# Designing a nanobody against a bacterial microcompartment protein

The target is a bacterial microcompartment protein homohexamer.

Target sequence: MGDALGLIETKGLVACIEAADAMCKAANVELIGYENVGSGLVTAMVKGDVGAVKAAVDSGVESAQRIGEVVTSLVIARPHNDINKIVSHYKIAD

Starting nanobody, numbered sequentially like the target: QVQLVETGGGLVQAGGSLRLSCAASGRTSIISSMAWFRQAPGTEREFVALIKRDGGTKYADSVKGRFVISRDNDKNMAYLQMNSLKSEDTAIYYCGAEIVYVDSDEVLASWFDYWGQGTQVTVSS

Structure prediction before any mutation:
């Protein structure tokens, strides 16, 4: 699996589940976790090749916006190694 | 769902200045960044400048100090002020829009989801 990290943060769990589902269906990416960051904000995270992650996040944002609010989205093409440690921590904590 | 239209191209003498405009319409609220690329005959589309919604910018080394990208979010416009133009700047200039920002050292054309038709800039010696 590639190094790129994709993130979608939504208001509410329902929109986040839709985003995650769409991301996984749109491209060959691994759903690595989600985090409830408080105040109704939920972030879904995927990992994979940068092209796949970009396509997945694009599709996920579009799908989630149809049913709720996307607060932010981001693709990090080459996350620093320490970022990968942070991402692994969130996956394990839940 | 997003349309981009470039204007402001033309013929200009070396050392001169030109200002390009890119008007975005449609679902412009989903745009995270706008960028200018250029393409000379026989070459690939080359990154020129990028501006994020928050105003952060990036420039290709070949234009740093000569070109300034700016943005008017209320009008959904991006601008490229090109100063001290050289014959090497002759190209078709394309405006691109990126829905999901890719944080990377490089800025690749393949990450941009929408493109304008381009505007010709010709710098005469």
């Amino acid at each position: 699996m590639g190094d790129a990290l994709g993130l979608i943060e939504t208001k509410g769990l329902v929109a986040c589940i839709e985003a995650a589902d769409a991301m996984c269906k749109a491209a060959n990416v691994e759903l690595i976790g989600y985090e409830n960051v408080g105040s109704g904000l939920v972030t879904a995270m995927v990992k994979g090749d940068v092209g796949a992650v970009k396509a997945a996040v694009d599709s996920g944002v579009e799908s989630a916006q149809r049913i709720g609010e996307v607060v932010t989205s981001l693709v990090i093409a080459r996350p620093h190694n320490d970022i990968n440690k942070i991402v692994s921590h969130y996956k394990i904590a839940d | 769902q997003v349309q981009l239209v470039e204007t402001g191209g033309g013929l200009v003498q070396a050392g001169g200045s030109l200002r390009l405009s890119c008007a975005a319409s449609g679902r412009t609220s989903i745009i995270s960044s706008m960028a200018w690329f250029r393409q000379a005959p026989g070459t690939e589309r080359e990154f020129v400048a990028l501006i994020k919604r928050d105003g952060g910018t990036k420039y290709a080394d070949s234009v740093k100090g000569r070109f300034v990208i700016s943005r008017d979010n209320d009008k959904n416009m991006a601008y490229l002020q090109m100063n001290s133009l050289k014959s090497e700047d002759t190209a078709i200039y394309y405006c691109g829009a990126e829905i999901v920002y890719v944080d990377s050292d490089e800025v690749l054309a393949s990450w941009f989801d929408y493109w304008g038709q381009g505007t010709q800039v010709t710098v005469s010696s």

All structures and binding outcomes here are computed predictions, and none has been checked by experiment.

## CDR3 and the target strand

Step 1. What does the replacement D103F do in the nanobody's CDR3?

Result: Predicted affinity decreases. D103 makes backbone-to-backbone hydrogen bonds with target V75 and A77, whereas the phenylalanine variant has no reliable pose. A bulky ring may disturb this pairing. The starting design remains the incumbent, the best so far.

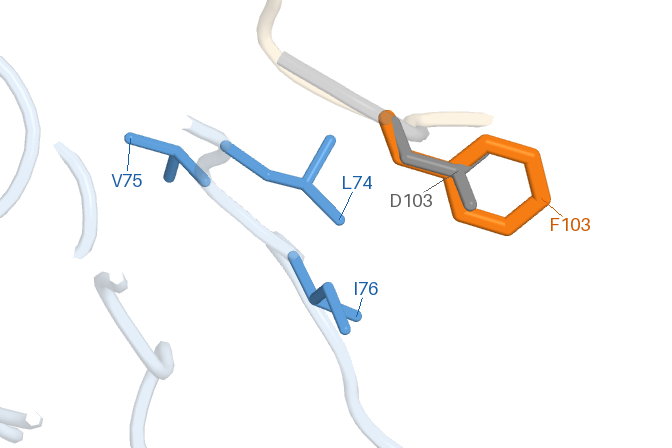
D103F beside target L74, V75 and I76, with the old side chain gray, the new one orange and target residues blue. The close-ups each come from a single predicted structure, whose polar contacts are dashed; the text goes by what most predictions agree on, which may be fewer bonds.

Step 2. How does the nanobody respond to V100Y?

Result: Predicted affinity decreases. V100 lies against target V57, D58, S73 and L74, and its backbone hydrogen-bonds to K54. The variant cannot be placed confidently, perhaps because tyrosine is too large for this space between helix and strand.

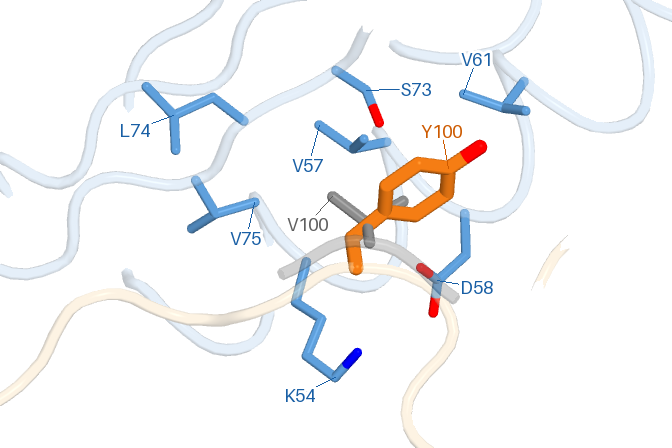
V100Y among target K54, V57, D58, V61, S73, L74 and V75.

Step 3. What follows from Y101W, one position along?

Result: The replacement decreases predicted affinity. Y101 pairs its backbone with that of target V75, and tryptophan leaves the binding mode uncertain. Backbone bonds alone do not explain a side-chain preference, though the larger ring may fit poorly.

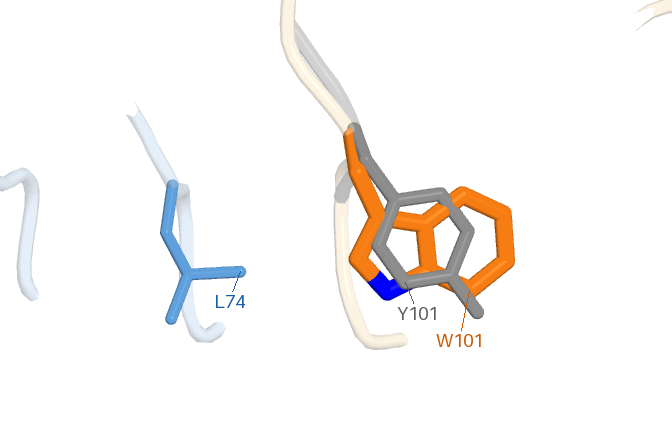
Y101W next to target L74.

Step 4. What happens with D103Y?

Result: Predicted affinity decreases. As with phenylalanine, the backbone bonds to target V75 and A77 give way to an uncertain pose. Tyrosine's hydroxyl does not restore it, suggesting that aromatic bulk or the loss of aspartate is the problem.

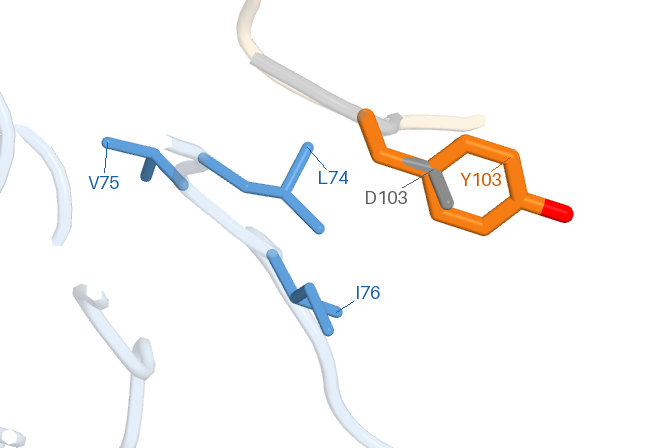
D103Y beside target L74, V75 and I76.

## CDR1 and the target helix

Step 5. What is the effect of R27G in CDR1?

Result: Predicted affinity is essentially unchanged. R27 only grazes target Q65, and glycine makes no lasting contact. Elsewhere, nanobody S29 gains a hydrogen bond to Q65 and V100 meets target V61, without net benefit. The incumbent keeps R27.

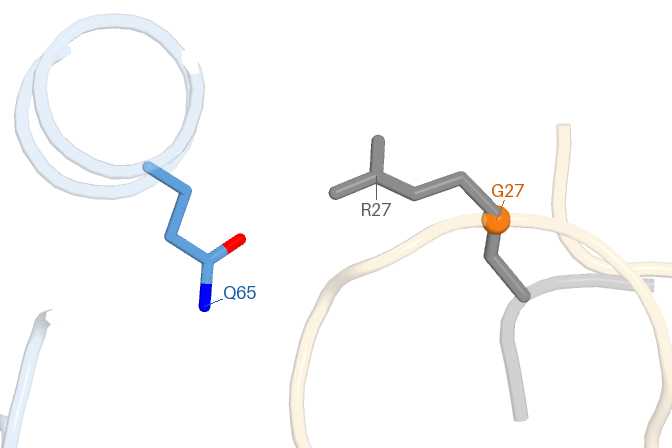
R27G near target Q65.

Step 6. And what of I30V in the same loop?

Result: Predicted affinity holds about steady. I30 just brushes target Q65, and the shorter valine loses that touch. So marginal a contact apparently contributes little in this design, and I30 stays.

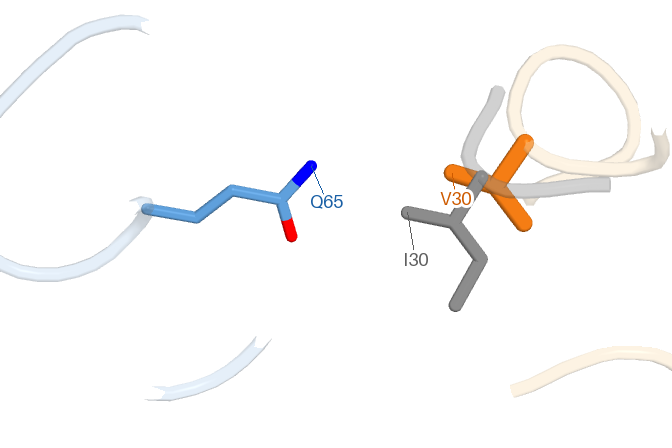
I30V near target Q65.

## CDR3 around target K54 and D58

Step 7. How does the nanobody fare with W111E?

Result: There is a decrease in predicted affinity. W111 rests against target K54 and hydrogen-bonds to it through the backbone. Glutamate could in principle pair with the lysine, yet no dependable pose emerges. The broad ring probably matters more than a complementary charge.

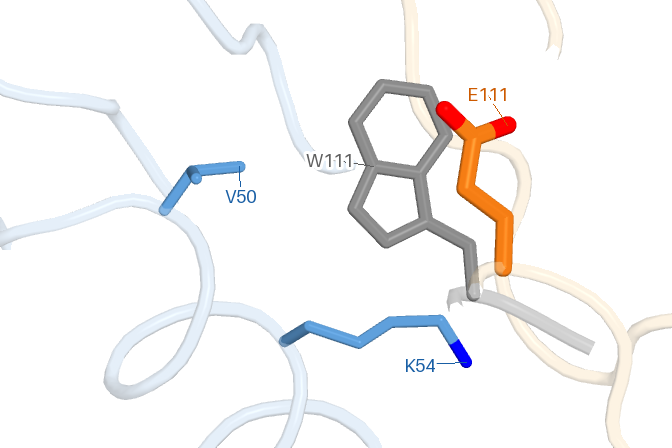
W111E with target V50 and K54.

Step 8. What does D113Q do nearby?

Result: Predicted affinity increases, making this variant the incumbent. D113 forms a salt bridge with target K54 but also sits near the negative D58. Neutral Q113 hydrogen-bonds to D58 instead, while nanobody E98 takes up a salt bridge with K54. The gain plausibly comes from removing repulsion while the lysine still has a partner.

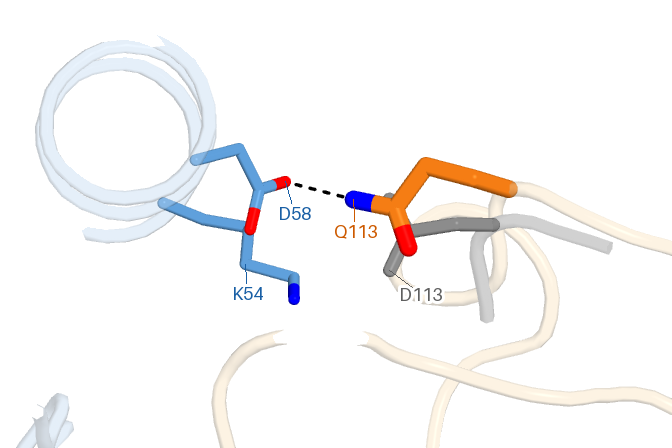
D113Q with target K54 and D58.

## The CDR3 stretch from 100 to 105

Step 9. What comes of Y101R on the new incumbent?

Result: Predicted affinity decreases sharply. Y101 has its backbone bond to target V75, while the arginine variant finds no convincing pose. A flexible, charged chain may be a poor substitute for a ring beside the target's hydrophobic L74.

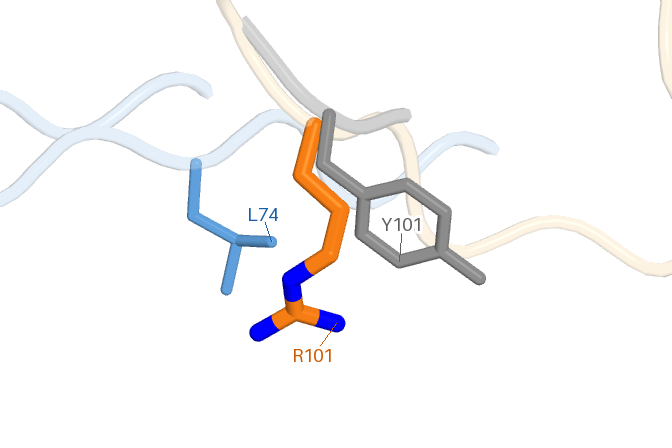
Y101R next to target L74.

Step 10. Which way does V102T move the prediction?

Result: The replacement decreases predicted affinity. V102 packs against target K54 and V75. Threonine keeps the V75 contact and trades the K54 packing for a hydrogen bond, while nanobody V100 loses its packing against target D58. The new bond apparently does not repay the lost nonpolar contact.

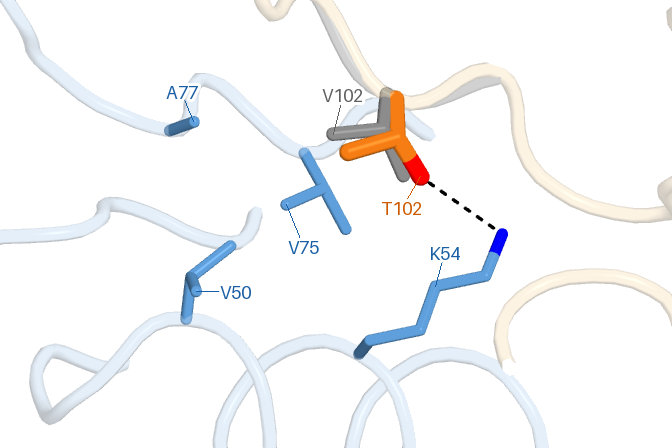
V102T among target V50, K54, V75 and A77.

Step 11. What does V100I do?

Result: A large decrease in predicted affinity follows. Valine nestles among target V57, D58, S73 and L74, but isoleucine, just one carbon larger, yields no trustworthy pose. Together with the tyrosine result, this suggests a tight limit on size.

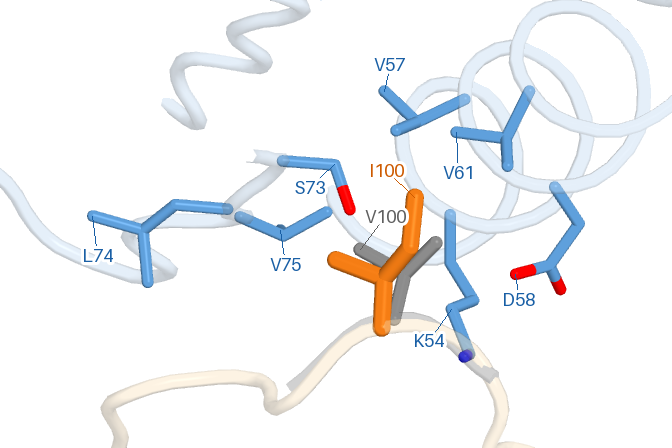
V100I, laid onto the earlier design's pose, among target K54, V57, D58, V61, S73, L74 and V75.

Step 12. How does D105I turn out?

Result: Predicted affinity increases, and the replacement joins D113Q in the incumbent. Neither aspartate nor isoleucine touches the target consistently here. Elsewhere, nanobody I30 gains packing against target E62, and R27 comes near the like-charged target R66. The contacts do not clearly explain the gain, which may be indirect.

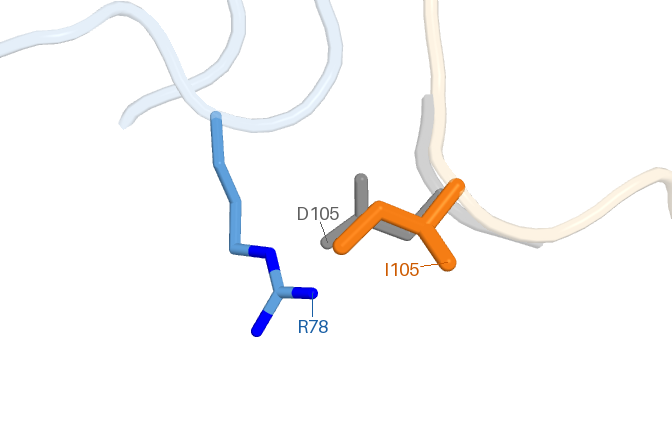
D105I with target R78.

Step 13. What happens with V100T?

Result: Predicted affinity increases, so T100 is carried forward. In the design it replaces, valine packs against target V57, D58, V61, S73 and L74, with backbone hydrogen bonds to K54 and D58. Threonine keeps those bonds and the packing on V57, S73 and L74. It gives up packing on D58 and V61 but adds hydrogen bonds to D58 and S73. It likely suits the site by matching valine's size while offering a hydroxyl to polar neighbors.

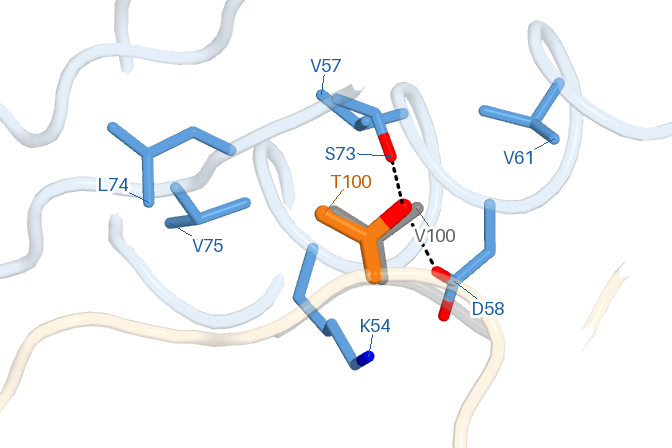
V100T among target K54, V57, D58, V61, S73, L74 and V75.

Step 14. How does Y101H compare with this incumbent?

Result: Predicted affinity decreases. Y101 by now packs against target L74 as well as pairing with V75. Histidine preserves the backbone bond but loses the packing. Since tryptophan and arginine also fare worse, tyrosine's particular size and shape seem to suit this spot.

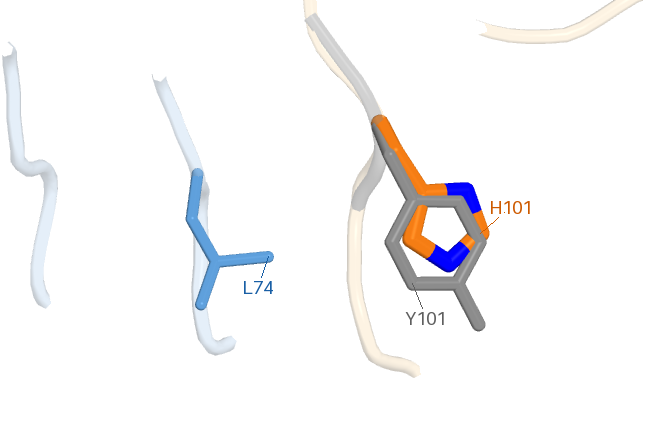
Y101H next to target L74.

## CDR1 beside target E62 and Q65

Step 15. What does I30F bring to CDR1?

Result: It decreases predicted affinity. I30 now lies against both target E62 and Q65, whereas phenylalanine touches only Q65. Nanobody R27 also loses a hydrogen bond to Q65, along with its unfavorable proximity to target R66. The ring may shift the loop's position on the helix.

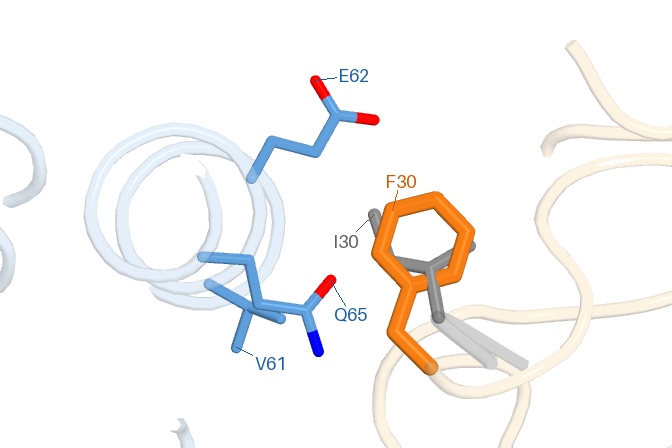
I30F beside target V61, E62 and Q65.

Step 16. What about I30Q?

Result: Predicted affinity decreases. Glutamine exchanges the packing on target E62 and Q65 for a hydrogen bond to Q65, and nanobody R27 loses its own bond to that residue. An aliphatic side chain seems preferable, consistent with valine being tolerated earlier.

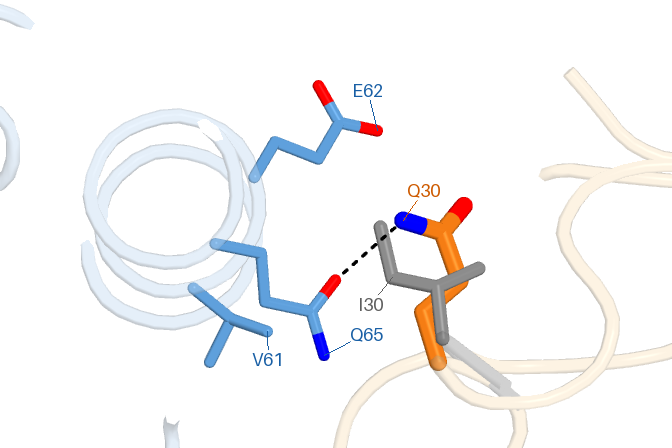
I30Q beside target V61, E62 and Q65.

## CDR3 against target K54

Step 17. What is the effect of W111Y?

Result: The outcome is a decrease in predicted affinity. Tyrosine retains both the packing and the backbone hydrogen bond with target K54, so the contacts leave the difference unexplained. Tryptophan's larger surface may cover the lysine better or help support the loop.

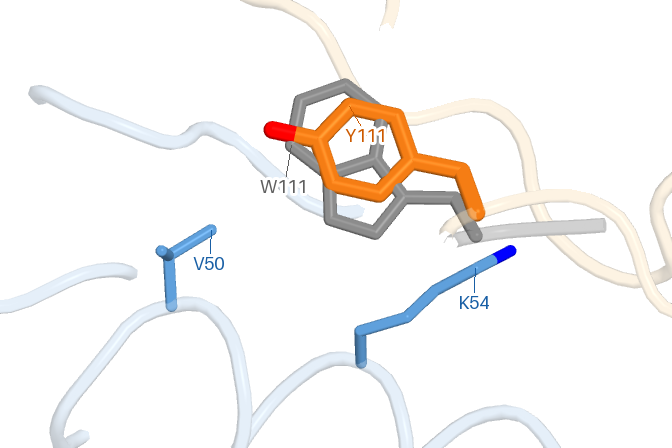
W111Y with target V50 and K54.

## The interface as a whole

The best design combines D113Q, D105I and V100T. Its predicted affinity is far higher than that of the start, and its interface is modelled with confidence.

Final sequence: QVQLVETGGGLVQAGGSLRLSCAASGRTSIISSMAWFRQAPGTEREFVALIKRDGGTKYADSVKGRFVISRDNDKNMAYLQMNSLKSEDTAIYYCGAEITYVDSIEVLASWFQYWGQGTQVTVSS

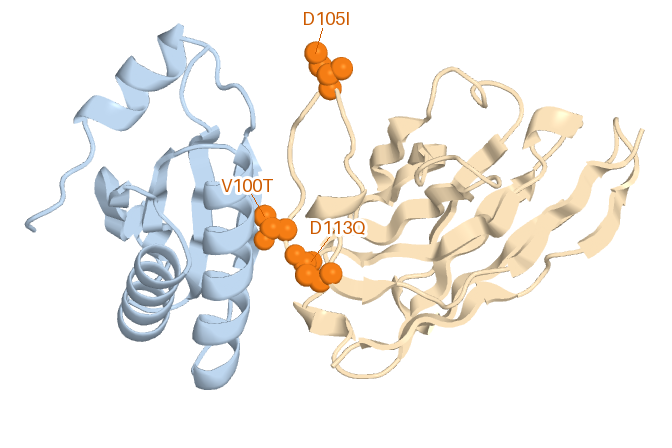
The final complex, with the target pale blue, the nanobody pale orange and the side chains that differ from the start as orange spheres.

The predictions favor a CDR3 that pairs its backbone with target V75 and A77 while covering the neighboring helix. Along that stretch, they prefer a small, hydroxyl-bearing threonine at nanobody position 100, tyrosine at 101 against target L74, nonpolar valine at 102, and aspartate over aromatic rings at 103. Isoleucine is favored over aspartate at 105, for unclear reasons.

On the helix, the favored arrangement gives target K54 a tryptophan at 111 to pack against and a salt bridge from nanobody E98, while target D58 gets a neutral hydrogen-bonding partner at 113. Nanobody I99 packs against target D58, V61 and E62, and I30 against E62 and Q65.

The predictions disfavor extra bulk at 100, a negative charge at 113 beside target D58, and trading nonpolar packing for a hydrogen bond at 30 or 102.